Designing a minibinder against a bleomycin resistance protein

The target is the bleomycin resistance protein from Alphaproteobacteria.

Target sequence: MRFNALIPELGVTDLAKSLDFYVGLIGFSVAYDRPEEGFAFLELGEAQLMLDTIGMGRTIGEDEPILGGGINFQLEVADLASIVARLKAAGWPLVLGPEERRYRTSEGEKAQRQLWVRDPDGYLLRPFQPVD

Starting minibinder sequence: SEAKQNAYYLSYLLRTFPLEPEGKEIIREALRNYREGYENSDDEERAELRAIGRRAVRALAERAEEEGIDFDYDDYILDDGNIDVDALLDFFR

Backbone model:
Amino acid sequence: MRFNALIPELGVTDLAKSLDFYVGLIGFSVAYDRPEEGFAFLELGEAQLMLDTIGMGRTIGEDEPILGGGINFQLEVADLASIVARLKAAGWPLVLGPEERRYRTSEGEKAQRQLWVRDPDGYLLRPFQPVD
Amino acid sequence: SEAKQNAYYLSYLLRTFPLEPEGKEIIREALRNYREGYENSDDEERAELRAIGRRAVRALAERAEEEGIDFDYDDYILDDGNIDVDALLDFFR
Repeated sequence: MRFNALIPELGVTDLAKSLDFYVGLIGFSVAYDRPEEGFAFLELGEAQLMLDTIGMGRTIGEDEPILGGGINFQLEVADLASIVARLKAAGWPLVLGPEERRYRTSEGEKAQRQLWVRDPDGYLLRPFQPVD
Repeated sequence: SEAKQNAYYLSYLLRTFPLEPEGKEIIREALRNYREGYENSDDEERAELRAIGRRAVRALAERAEEEGIDFDYDDYILDDGNIDVDALLDFFR
């Protein structure tokens, strides 16, 4: 298994709720975990993301989580439509989209489909799928 | 894997989704997808799916107790430790 050069680690309040979201709704896979430490390592395509339960391990000793602080995660996905369908069927609200955005480059017109969604702790995820 | 994704999706629904008629059909579809994924999985993945499924049914049992609904965890777990999809489908009928 190869680690990316940068791997976000999110402090979460309830690992089970987070796994239901990231695996069940978004489509990450658990590459490995340490449930006794409240930890999971997730993959989706080439994206890697860690979840760490606040107060069980690597979370610095505070009971009040710092939830993103102006950070968000743009995530390239292979099949945005399936993610939209699961979020809609689950009644999970979107912050923005789903929408297609078209733009010009020096190589011609490009497009991507995108949405914004918050995880159970309020972390902002921005899945997108290139269409050109 | 898709089988694990389906199991975690079912877990979300059993833990949180409204039990009104529209919600029951979504849960029934998720149950059928769980069963299909389980039946198509090897022994190692099946063990993982059973663990996810039992956690989900345990969460449902706790929720049912809080709401005063008659739901006994042991009635919905098979002898091999898998969730009893047919019993759950009947519960959500």

All structures and binding changes described here are a computer model's predictions, not measurements.

The first variant, Y8P, is predicted to bind more weakly than the starting design, which serves as the reference until a variant improves on it. Neither design can be placed reliably on the target, so contacts cannot explain the result. Proline lacks a backbone amide hydrogen, however, and may disturb the binder's first helix.

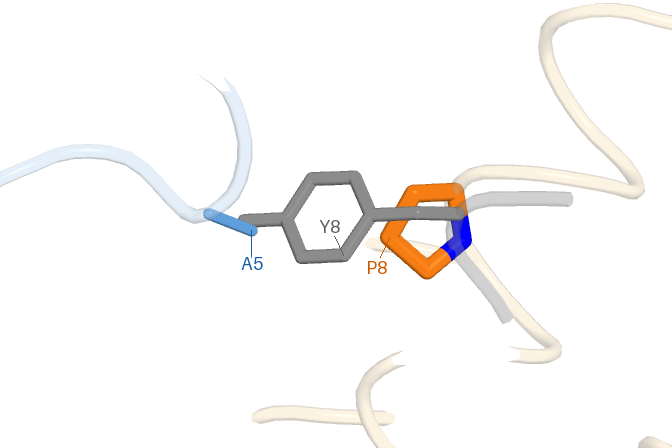
Y8P near target A5, with the old binder overlaid on the new pose; close-ups show the old side chain in gray, the new in orange and target residues in blue. Here and below, any dashes link polar atoms that lie close in one sampled model; the text follows the consensus of the predictions, so the two can differ.

Q5R, in the same helix, is predicted to be damaging. A neutral amide gives way to a longer, positively charged side chain, but the binding mode is uncertain with either, and the cause remains open.

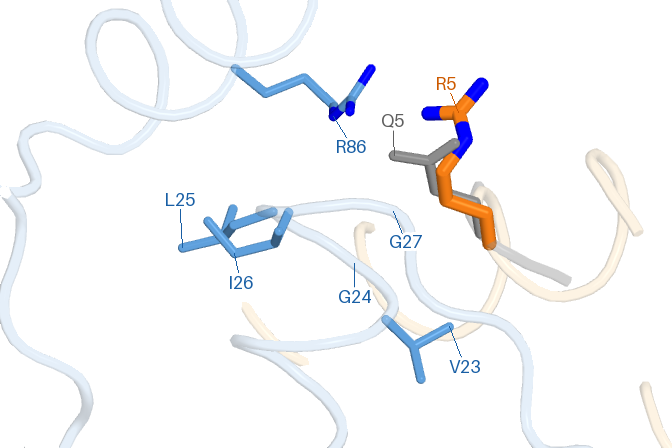
Q5R with target residues V23 to G27 and R86.

The double replacement R15Y/F17W also weakens predicted binding. It removes a positive charge from the first helix and enlarges an aromatic residue in a binder loop. No dependable interface emerges, and the two effects cannot be separated.

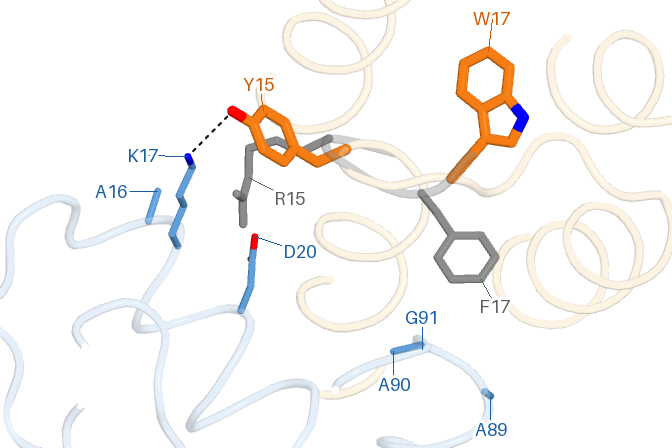
R15Y/F17W with target A16, K17, D20 and A89 to G91.

With S11K, the binder is predicted to bind more weakly. A small hydroxyl side chain on the first helix becomes long and cationic, but neither residue has well-defined partners on the target.

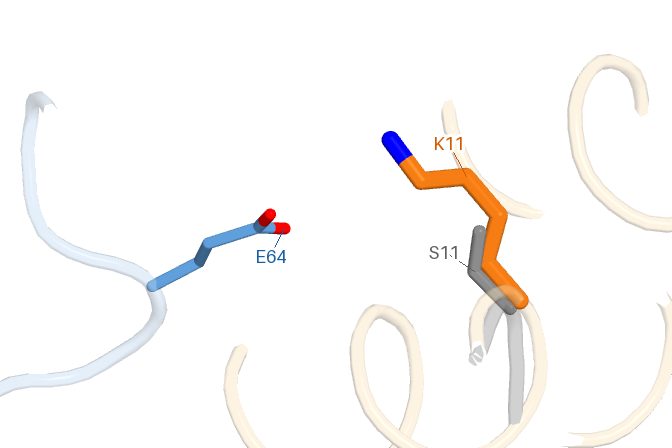
S11K near target E64, with the old binder overlaid on the new pose.

Y9I is predicted to be damaging. The binder's placement stays unresolved, so a branched aliphatic side chain at this first-helix position is not enough to establish an interface.

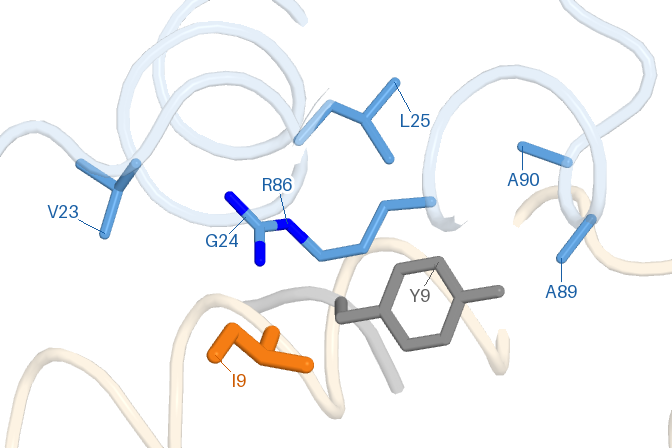
Y9I with target V23 to L25, R86, A89 and A90.

Weaker binding is also predicted for R55E, a charge reversal in the binder's third helix. An electrostatic penalty is possible, although there are no trustworthy contacts to confirm it. The starting design remains the reference.

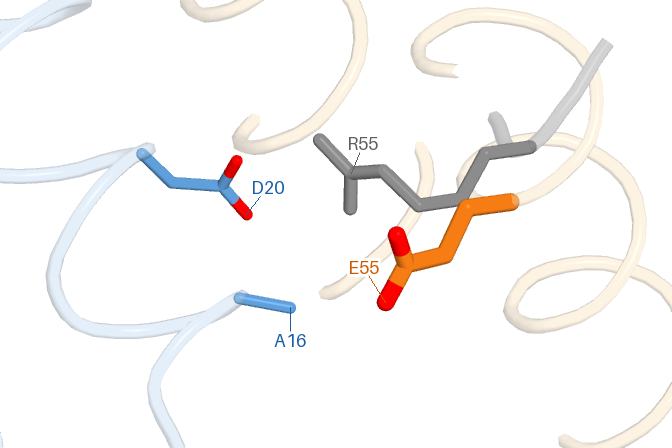
R55E with target A16 and D20.

The Y9F variant is predicted to bind more tightly. The binder now takes up a defined position, with its F9 resting against target G24, L25 and A90. Only a hydroxyl has been removed, which suggests that this nonpolar patch accepts an aromatic ring but disfavors burying a polar tip. Since isoleucine did not help, shape probably matters as well as hydrophobicity. Y9F becomes the reference.

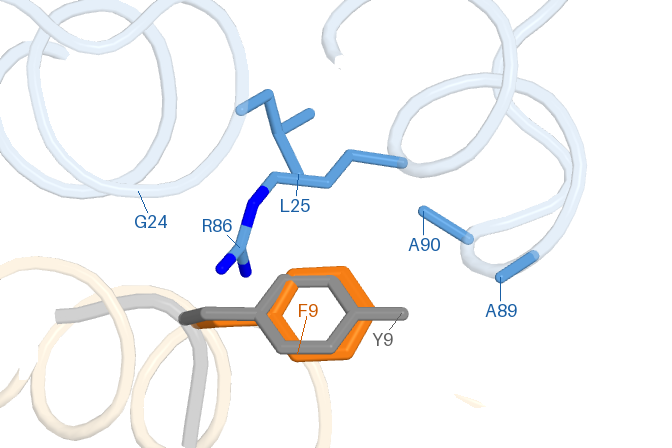
Y9F with target G24, L25, R86, A89 and A90.

F17N is predicted to be severely damaging. In the reference, this binder loop residue lies against target A90; with asparagine, the complex is no longer well defined. A small polar amide is presumably a poor substitute for a ring covering the alanine methyl group.

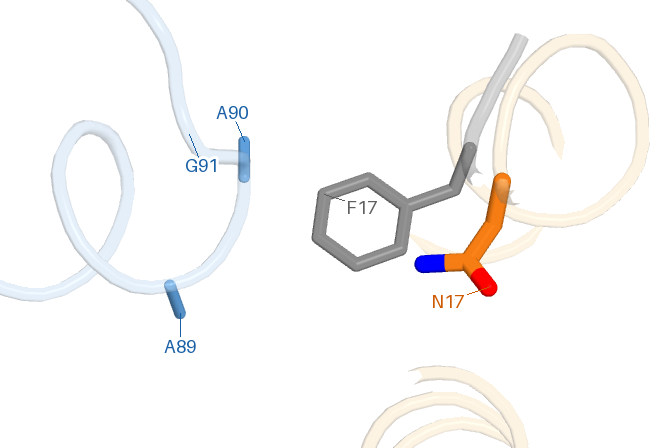
F17N with target A89, A90 and G91.

Much weaker binding is predicted for S11N. Binder S11 forms a hydrogen bond to target D20, whereas the variant has no reliable placement. Asparagine can also donate hydrogen bonds, so the likely difficulty is its size or geometry. The earlier result with lysine is consistent with a preference for a short side chain.

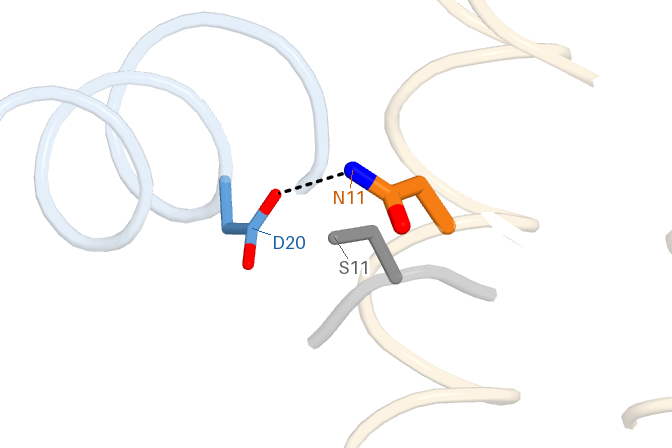
S11N with target D20.

N6F/E20D is predicted to be advantageous. On the first helix, binder N6 gives up a hydrogen bond to target R86, and F6 finds no lasting partner. Binder loop position 20 makes no persistent contact as either glutamate or aspartate. The contacts therefore do not explain the gain, and neither replacement can be credited alone. Both join Y9F in the reference.

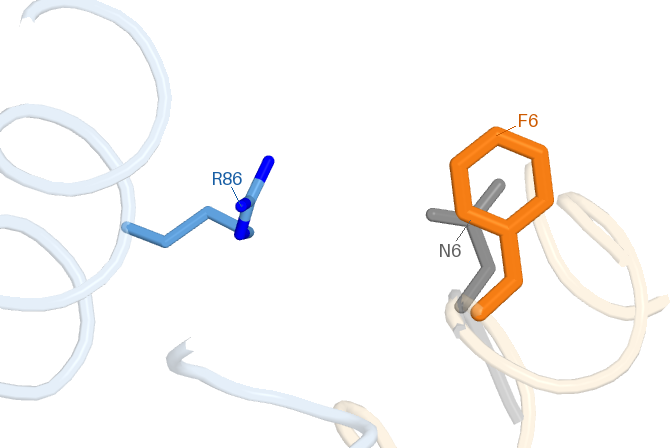
N6F with target R86.

The Q5Y variant is predicted to bind far more weakly. Binder Q5 forms a hydrogen bond to the backbone of target V23 and leans on G24 and R86. With tyrosine, the binding mode becomes uncertain, perhaps because a rigid ring cannot fit where the slender, flexible amide reaches the backbone.

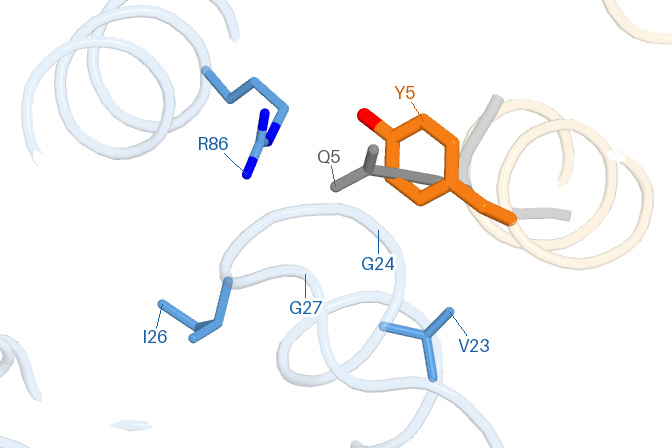
Q5Y with target V23, G24, I26, G27 and R86.

F9W/Y12F causes a large loss in predicted binding. In the reference, binder F9 covers target G24 and L25. One helical turn along, binder Y12 contacts target D20, A90 and W92, with hydrogen bonds from its own backbone to D20 and to the backbone of A90. The variant cannot be positioned with confidence. Tryptophan may be too bulky, or the tyrosine hydroxyl may be missed, but the pair does not distinguish these explanations.

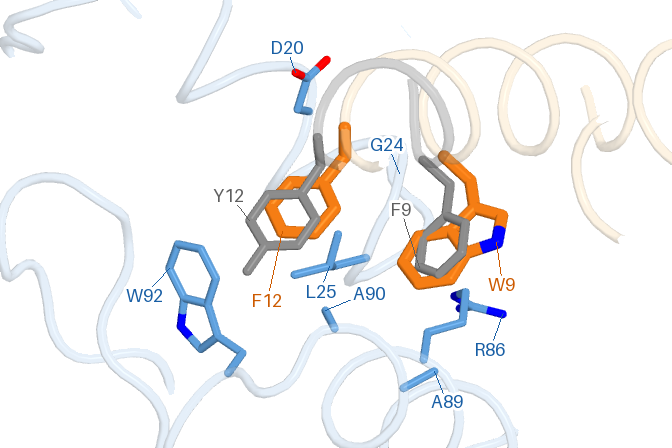
F9W/Y12F with target D20, G24, L25, R86, A89, A90 and W92.

K4A/Q5H is predicted to be strongly damaging. Binder position 4 only grazes target V23, whether it is lysine or alanine. Binder H5 trades the glutamine's contacts for packing against target V23 and G27 and hydrogen bonds to the backbone of G27 and F28. This shift away from G24 and R86 may be costly, though K4A could also contribute. New hydrogen bonds evidently do not guarantee a better design.

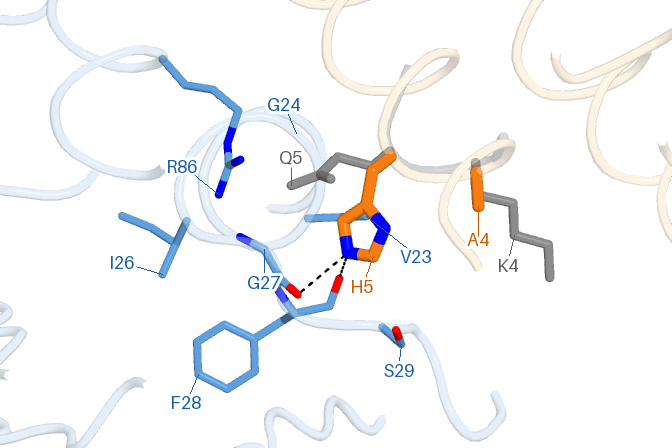
K4A/Q5H with target V23, G24, I26 to S29 and R86.

With Y12M, the binder is predicted to bind much more tightly. Methionine gives up the tyrosine's hydrogen bonds and its contact with target A90, stays against D20 and W92, and newly reaches F21 and L25. Its flexible, nonpolar chain probably fits among these hydrophobic residues better than a rigid ring does.

The surrounding interface adjusts too. Binder L13 now meets target A90, while binder F17 leaves it, and binder I26 in the second helix meets target A89. Binder Q5 loses its packing against target G24 and R86. The gain may thus reflect a broader resettling as well as local fit. Y12M is carried into the reference.

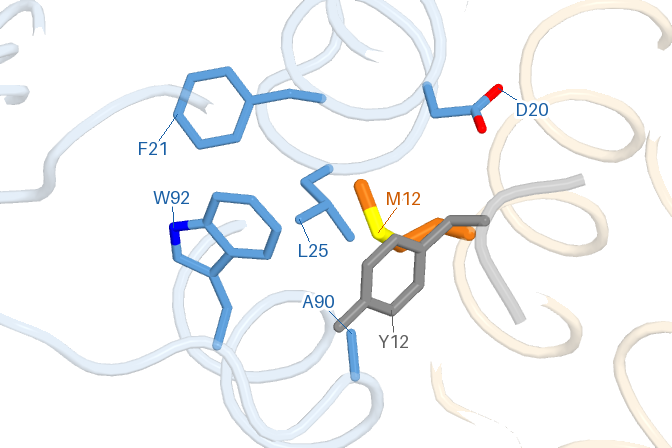
Y12M with target D20, F21, L25, A90 and W92.

Q5R, made on this new background, is predicted to be tolerated, with binding essentially unchanged. Binder Q5 now only brushes target V23, G24, G27 and R86. Arginine lies against R86, where added packing may be offset by repulsion between like charges. The same replacement was unfavorable in the starting design, showing that its effect depends on context. The reference keeps glutamine.

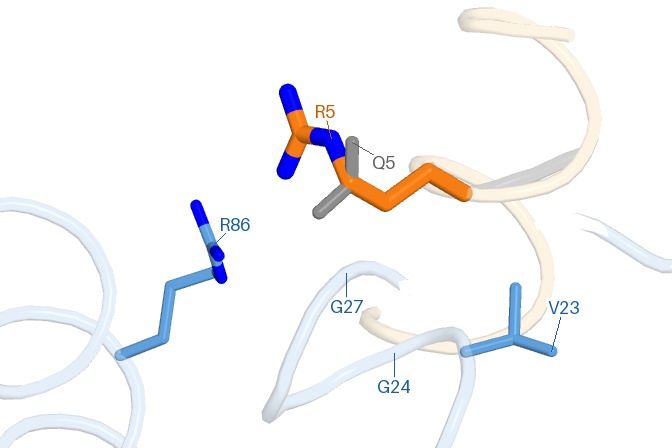
Q5R with target V23, G24, G27 and R86.

The F9S/L13R variant is predicted to bind much more weakly. In the reference, binder F9 sits against target G24, L25 and R86, and binder L13 against target A90; the variant has no dependable binding mode. Serine removes the ring, while arginine puts a charge at a nonpolar contact. Either or both could be responsible, and neither is retained.

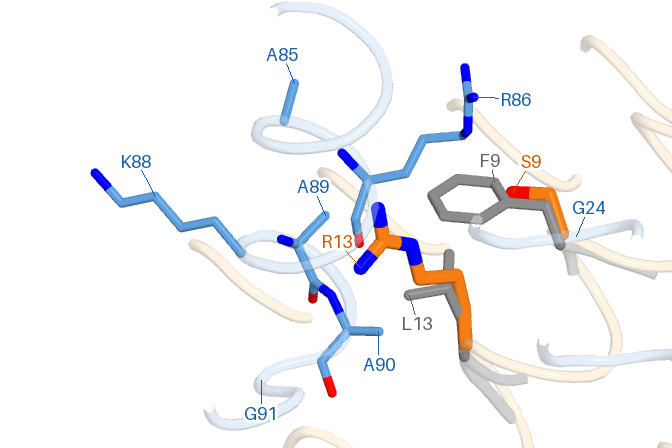
F9S/L13R overlaid on the earlier design's pose, with target G24, A85, R86 and K88 to G91.

The best design is therefore N6F/Y9F/Y12M/E20D. It has a confidently modelled interface and is predicted to bind far more tightly than the starting design.

Final sequence: SEAKQFAYFLSMLLRTFPLDPEGKEIIREALRNYREGYENSDDEERAELRAIGRRAVRALAERAEEEGIDFDYDDYILDDGNIDVDALLDFFR

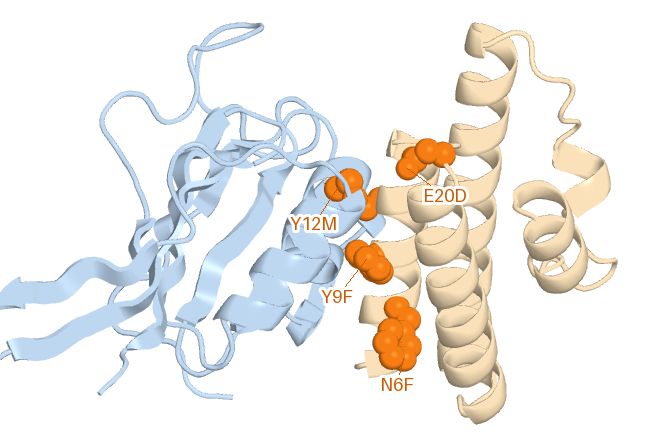
The final complex, with the target in pale blue, the binder in pale orange and side chains that differ from the start as orange spheres.

Against this target, the predictions favor a binder whose first helix presents well-fitted nonpolar side chains. These are phenylalanine at position 9 against target G24, L25 and R86, methionine at 12 against D20, F21, L25 and W92, and leucine at 13 against A90. Binder Y8 extends the surface over target L19, D20 and V23, while binder I26 and R55 reach target A89 and A16, respectively. The polar contacts center on target D20, which accepts a hydrogen bond from the binder's small S11 and forms a salt bridge with binder R15, itself resting against target K17.

The predictions disfavor proline at binder position 8, tyrosine or isoleucine at 9, lysine or asparagine at 11, asparagine at 17 and glutamate at 55. Rings at position 5 fare poorly where tested, before Y12M. Tryptophan or serine at 9 and arginine at 13 are also suspect, though, like histidine at 5, they appear only in paired replacements. Overall, predicted binding benefits most from nonpolar side chains of suitable shape at positions 9 and 12, with the polar partners of target D20 left in place.